# A nanobody against a bacterial DUF86 domain-containing protein

Target, a bacterial DUF86 domain-containing protein: MLSPEDAVRLRHMLEATEKAMTFSKNRTRADLDTDEQLTLALTRLLEIIGEAAAAVSESVRNQDTGISWRAIIGTRNRLIHGYFDVDKDIIWKIISQDLPHLLAELRRRLA

Starting nanobody, numbered sequentially along the chain: EVQLVESGGGVVQPGGSLRLSCVASRIKYGILNMAWYRQTPGNQRDWLATIPLFVGPKYADSVKGRFTVSRDNAKNTVYLQMNSLRPEDTALYYCRDEYSGYWGQGTLVTVSS

All structures and effects on binding described here were computed, not measured.

## CDR3 and CDR2 around the target's Asp98

The first trial mutated the binder's Tyr99 to Arg, which was predicted to weaken binding. This CDR3 tyrosine had packed on the target's Lys93 and Gln97 and hydrogen-bonded to its Asp98. The variant could not be placed confidently, but a positive charge beside the target's lysine may have been unfavorable.

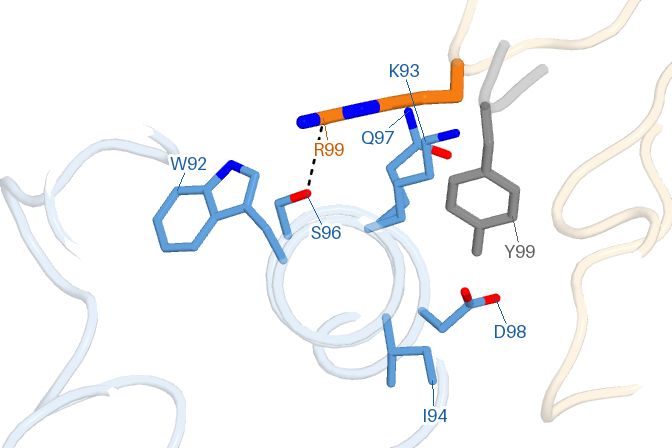
Tyr99 to Arg near the target's Lys93, Gln97 and Asp98, with the old side chain gray, the new one orange and target residues blue. These views use one predicted model apiece and draw its polar contacts as dashes; only those that persist from model to model count as bonds in the text.

Mutating Pro52 to Gly in CDR2 was predicted to impair binding. The proline only grazed the target's Asp98, and the variant had no reliable pose. Since glycine frees the backbone, the cost may have come from loosening the loop.

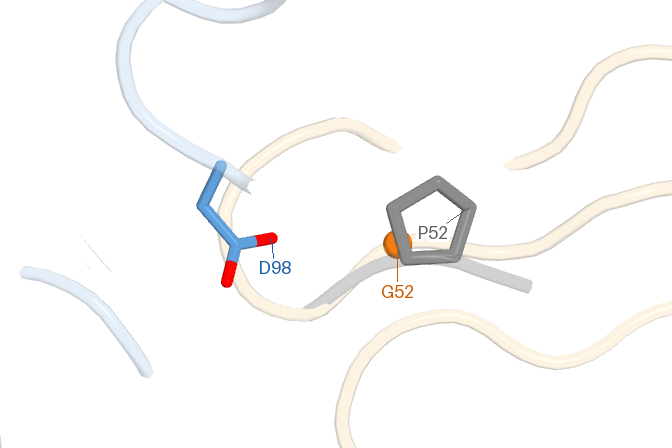
Pro52 to Gly beside the target's Asp98.

Tyr99 to Asp was predicted to be tolerated, leaving binding about level with the parent, the best design so far. Aspartate kept only the packing on the target's Lys93, and the binder's Tyr29 lost its hydrogen bond to the target's His81. A negative charge near the lysine may have offset these losses. The parent was retained.

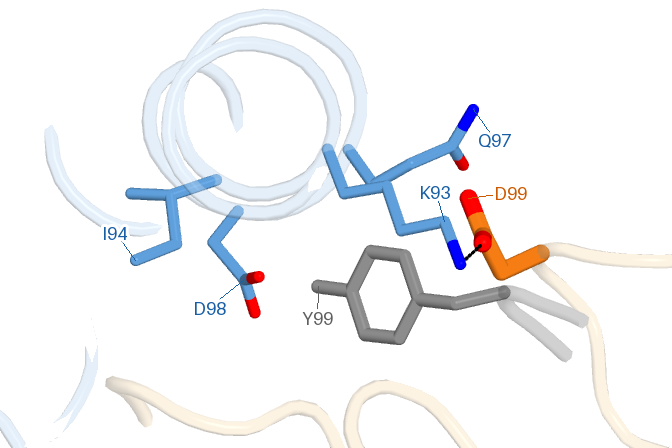
Tyr99 to Asp among the target's Lys93, Ile94, Gln97 and Asp98.

## CDR2 and the hydrophobic pocket

Leu53 to Phe, together with Phe54 to Tyr, left computed binding essentially unchanged. The binder's Phe54 had nestled among the target's Ala71, Ile72, Ile94, Asp98, Leu99 and Leu102, a mostly hydrophobic pocket between helices. Tyrosine kept that packing and added hydrogen bonds to the target's Thr75 and Asp98, while Phe53 reached the target's Ser68, Arg78 and Ile94. However, the binder's Tyr29 lost contact with the target's His81. Neither mutation was carried forward.

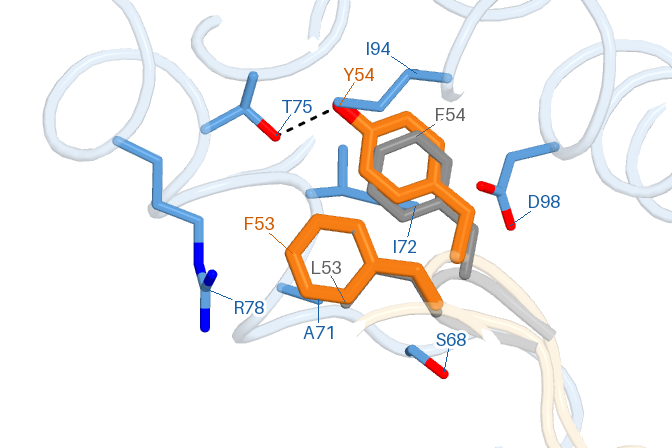
Leu53 to Phe and Phe54 to Tyr, with the target's Ala71, Thr75, Arg78, Ile94 and Asp98.

With Phe54 mutated to Glu, computed binding went down. No dependable pose emerged. Glutamate would have to shed its water to enter the pocket, where it would also meet the like charge of the target's Asp98.

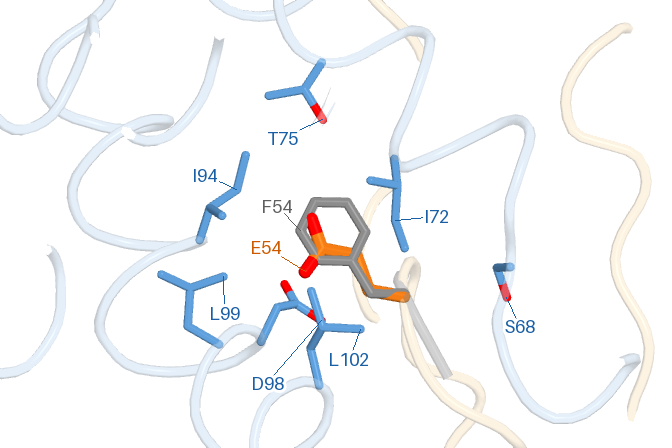
Phe54 to Glu, laid onto the parent's pose among the target's Ile72, Ile94, Asp98 and Leu99.

The variant with Phe54 to Arg was expected to be a weaker binder, and its position on the target was uncertain. With both charges disfavored, the likely problem was burying any charged group where a nonpolar ring had been.

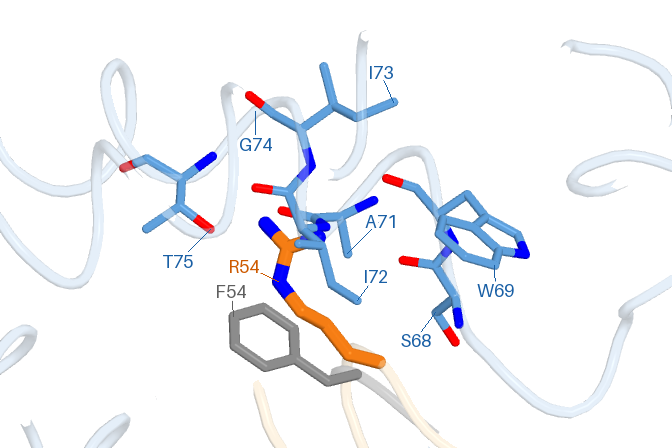
Phe54 to Arg, overlaid on the parent's pose near the target's Ser68, Ala71, Ile72 and Thr75.

## CDR1 and CDR2 on either side of Arg78

Tyr29 to Ser, in CDR1, was predicted to strengthen binding. Tyrosine had hydrogen-bonded to the target's His81 and packed on its His81, Asp87 and Ile90. Serine kept the backbone hydrogen bond to the target's Arg78 and the packing on Ile90, and formed a hydrogen bond to Asp87. The binder's Asn33 also gained one to the backbone of the target's Gln97. A small polar residue may fit better against these target loops. This variant became the parent.

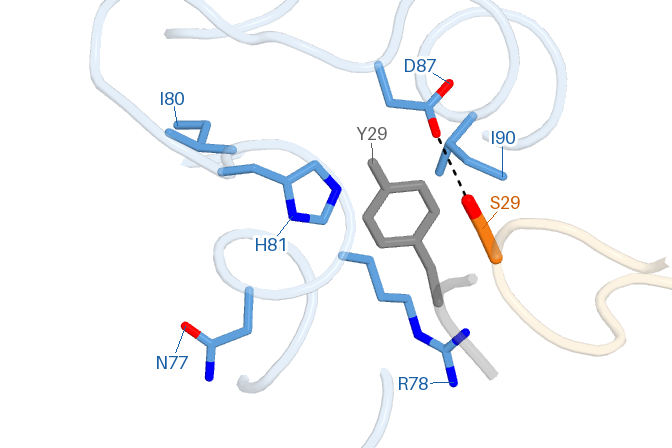
Tyr29 to Ser beside the target's Arg78, His81, Asp87 and Ile90.

Combining Leu53 to Gly with Phe54 to Tyr was predicted to be damaging. In this parent, Leu53 packed on the target's Ala71 and Arg78 and made backbone hydrogen bonds to its Ser68 and Asp98. The variant gave no trustworthy pose. Because Tyr54 had been tolerated alongside Phe53, glycine was the likelier cause, although it was not tested alone.

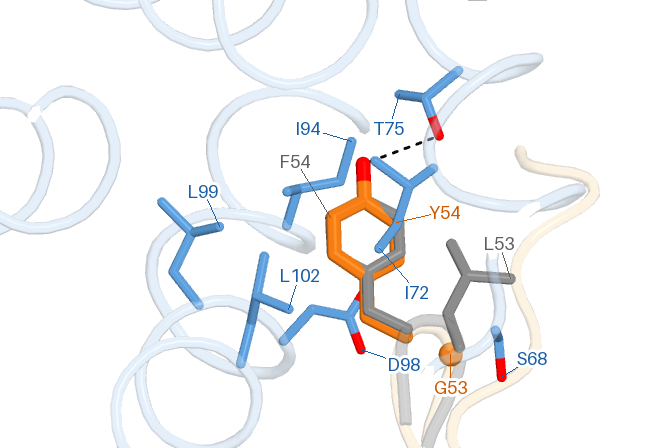
Leu53 to Gly and Phe54 to Tyr, with the target's Ser68, Ile72, Thr75, Ile94 and Asp98.

When Ser29 to Trp was paired with Pro52 to Gly, computed binding went down sharply, and the complex could not be modelled with confidence. Tryptophan removed the hydroxyl near the target's Asp87 and may have crowded that site. Glycine, already unfavorable alone in the starting design, removed a proline that now packed on the target's His101. Both could have contributed.

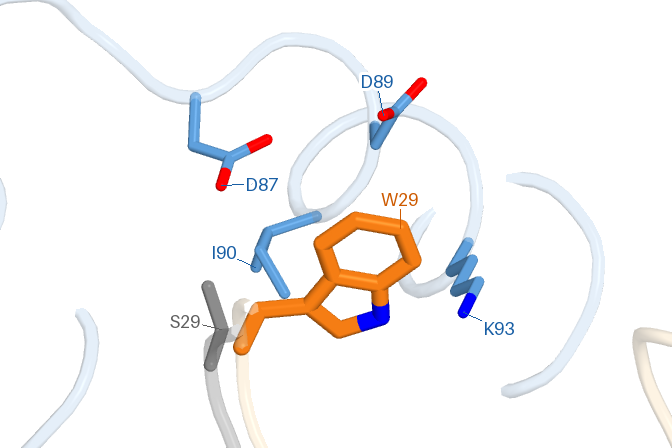
Ser29 to Trp near the target's Asp87, Asp89, Ile90 and Lys93.

## CDR3 along the helix bearing Ile90

Ser100 to Phe was predicted to be advantageous. Serine had made no consistent contact, whereas the ring packed on the target's Asp89, Ile90 and Lys93, probably benefiting from the isoleucine and the nonpolar stem of the lysine.

The rest of the interface adjusted. The binder's Lys28, Asn33 and Leu53 gained contacts with the target's His81, Asp98 and Ile94, respectively. The binder's Ser29 let go of the target's Asp87 and Ile90, and its Leu32 left the target's Lys93. Phe100 joined Ser29 in the parent.

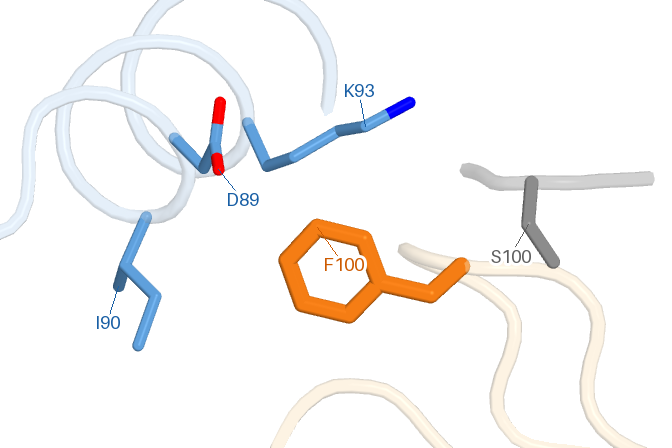
Ser100 to Phe against the target's Asp89, Ile90 and Lys93.

## The pocket and its rim

Phe54 to Trp was predicted to impair binding severely. Phenylalanine had filled the pocket, here including the target's Thr75, while pairing its backbone with that of the target's Ser68. Tryptophan produced no confident placement, suggesting that its fused rings were too large for the space.

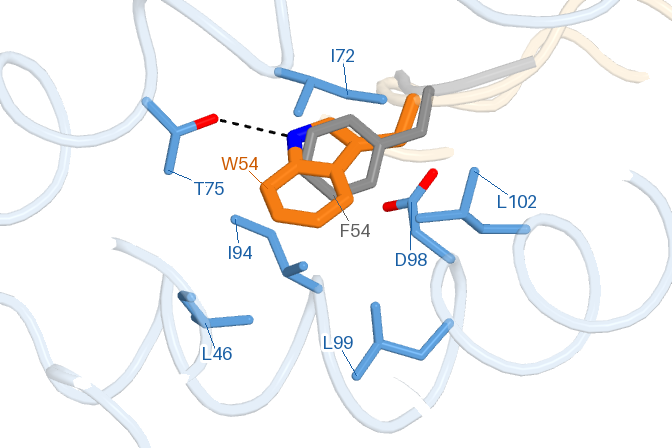
Phe54 to Trp among the target's Ile72, Thr75, Ile94, Leu99 and Leu102.

A variant carrying Asn33 to Ile and Phe54 to Asp was expected to be a much weaker binder. Its pose was unresolved. Isoleucine could not reproduce the asparagine side chain's hydrogen bonding to the target's Asp98, and aspartate brought charge to the pocket. The result fitted the earlier charged replacements, but the two effects could not be separated.

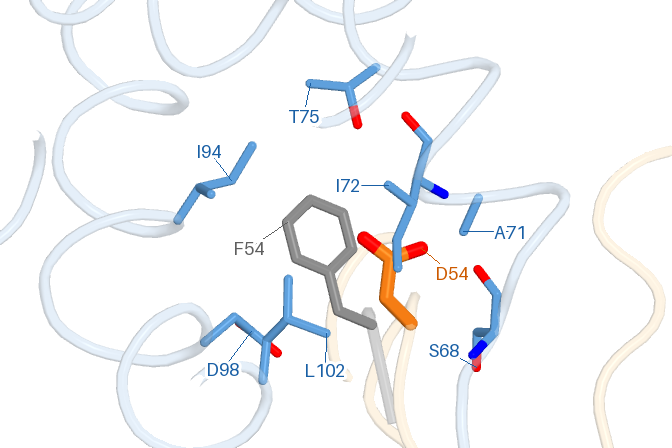
Phe54 to Asp, superimposed on the parent's pose near the target's Ile72, Ile94, Asp98 and Leu102.

Phe54 to Met with Phe100 to Tyr was predicted to weaken binding. Methionine kept the backbone pairing with the target's Ser68 and packed on its Ile72, Ile94 and Asp98, but no longer on Ala71, Thr75, Leu99 or Leu102. Tyr100 retained the target's Ile90 while losing Asp89 and Lys93. The binder's Ser29 regained its hydrogen bond to the target's Asp87, apparently too little to compensate for thinner packing at both sites.

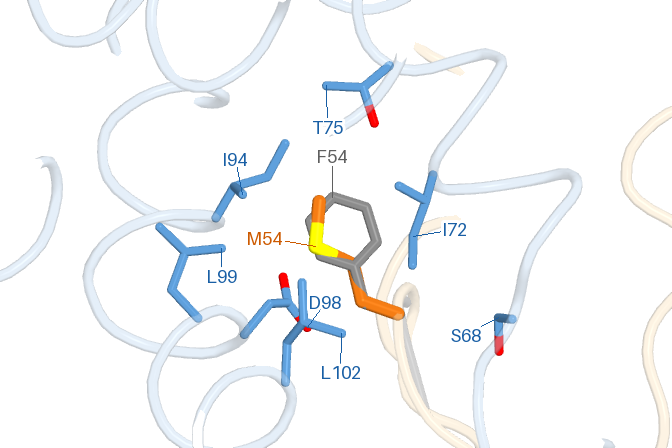
Phe54 to Met, with the target's Ile72, Ile94, Asp98, Leu99 and Leu102.

Val55 to His sent computed binding down steeply. Valine had packed on the target's His101, Leu102 and Glu105, with a backbone hydrogen bond to its Ser68. No reliable pose was found for histidine, which may have been too bulky or polar for this rim of the pocket.

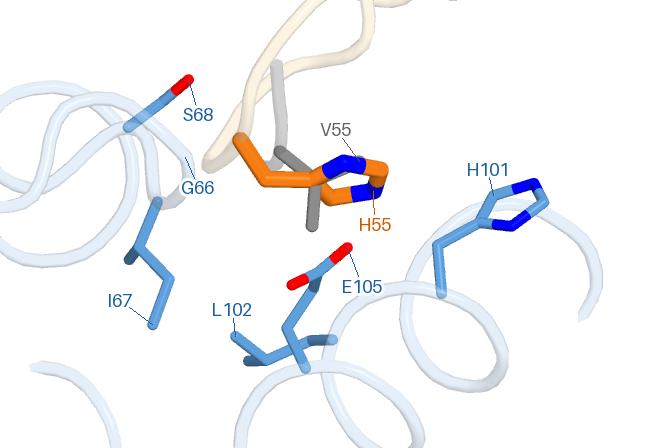
Val55 to His, placed on the parent's pose beside the target's Ser68, His101, Leu102 and Glu105.

## The helix bearing Gln97 and His101

Asn33 to Gln together with Pro52 to Phe was predicted to improve binding greatly. The longer glutamine kept the hydrogen bond to the target's Asp98 and also reached the backbone of its Gln97. Proline had only brushed the target's Ser68 and Asp98 in this parent, whereas phenylalanine packed on its His101. Proline's rigidity was therefore not essential, at least with a side chain that made a useful contact.

Elsewhere, the binder's Leu53 gained packing on the target's Asp98, and the binder's Glu98 made a backbone hydrogen bond to the target's Gln97. The binder's Ser29 and Phe54 lost contacts with the target's His81 and Thr75, respectively. Neither mutation was tested alone, so the credit belonged to the pair, and both entered the parent.

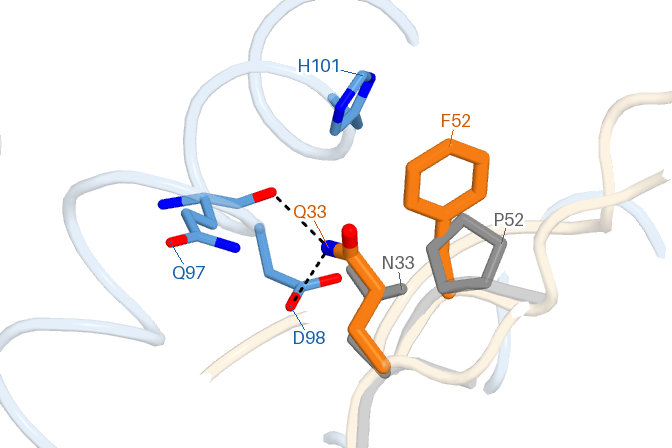
Asn33 to Gln and Pro52 to Phe along the target's Gln97, Asp98 and His101.

Tyr99 to Ile was predicted to be highly damaging. Tyrosine now packed on the target's Lys93, Ile94, Gln97 and Asp98, and hydrogen-bonded to Lys93 and Asp98. Isoleucine kept only the packing on Lys93 and Gln97. The binder's Leu53 and Phe54 shifted their contacts, and its Ser29 and Ile31 lost hydrogen bonds to the target's Arg78. Aspartate had been tolerated in the starting design, so the tyrosine may have mattered more in this parent, or isoleucine may have lacked a compensating charge.

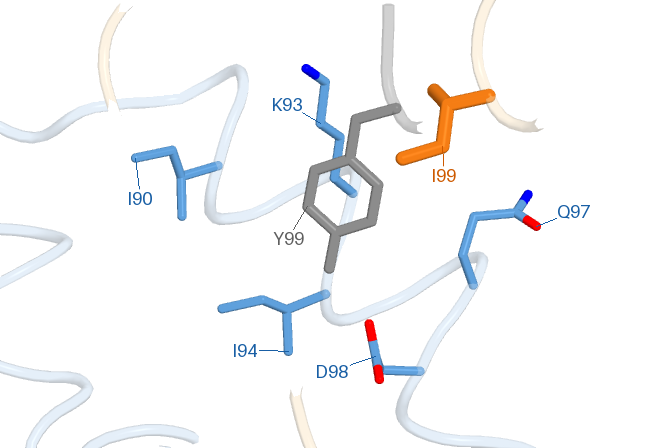
Tyr99 to Ile beside the target's Lys93, Ile94, Gln97 and Asp98.

## CDR1 at Arg78

With Gly30 mutated to Arg, computed binding went down. Glycine had scarcely met the target's Arg78, while arginine packed on it and hydrogen-bonded to its backbone. The binder's Lys58 also gained a hydrogen bond to the target's His101. However, the binder's Ser29 and Ile31 lost their hydrogen bonds to the target's Arg78. The new side chain probably disturbed the loop, besides bringing like charges together.

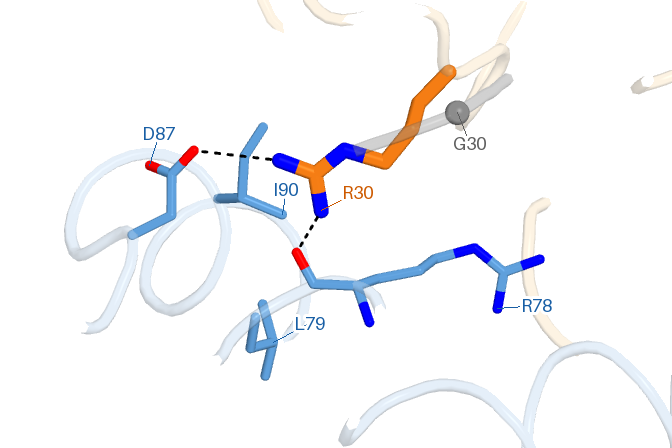
Gly30 to Arg near the target's Arg78, Leu79, Asp87 and Ile90.

## The interface as a whole

The best design carried Tyr29 to Ser, Asn33 to Gln, Pro52 to Phe and Ser100 to Phe. It had a confidently modelled interface and was expected to be a much stronger binder than the starting nanobody.

Its sequence was: EVQLVESGGGVVQPGGSLRLSCVASRIKSGILQMAWYRQTPGNQRDWLATIFLFVGPKYADSVKGRFTVSRDNAKNTVYLQMNSLRPEDTALYYCRDEYFGYWGQGTLVTVSS

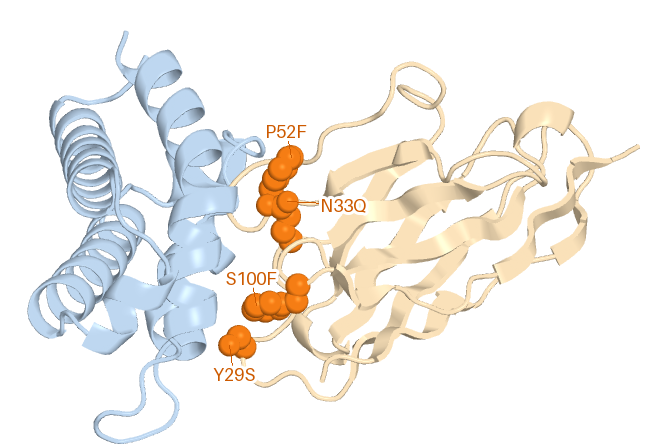
The final complex, with the target pale blue, the binder pale orange and side chains that differ from the start as orange spheres.

The predictions favored anchoring CDR2 with Phe54 in the pocket formed by the target's Ala71, Ile72, Ile94, Leu99 and Leu102. Hydrophobic side chains at binder position 53 and a compact valine at 55 flanked it, while the loop's backbone paired with the target's Gly66 and Ser68.

Along the helix from the target's Asp89 to His101, they favored aromatic packing by the binder's Phe52, Tyr99 and Phe100, with Gln33 and Tyr99 hydrogen-bonding to the target's Asp98. The support for Phe52 and Gln33 was joint. In CDR1, they favored a small polar residue at 29 and glycine at 30, preserving hydrogen bonds to the target's Arg78.

They disfavored charge or tryptophan at binder position 54, glycine at 52, histidine at 55, arginine at 30 or 99, and isoleucine at 99. New contacts were no guarantee of better computed binding when they came at the expense of existing ones.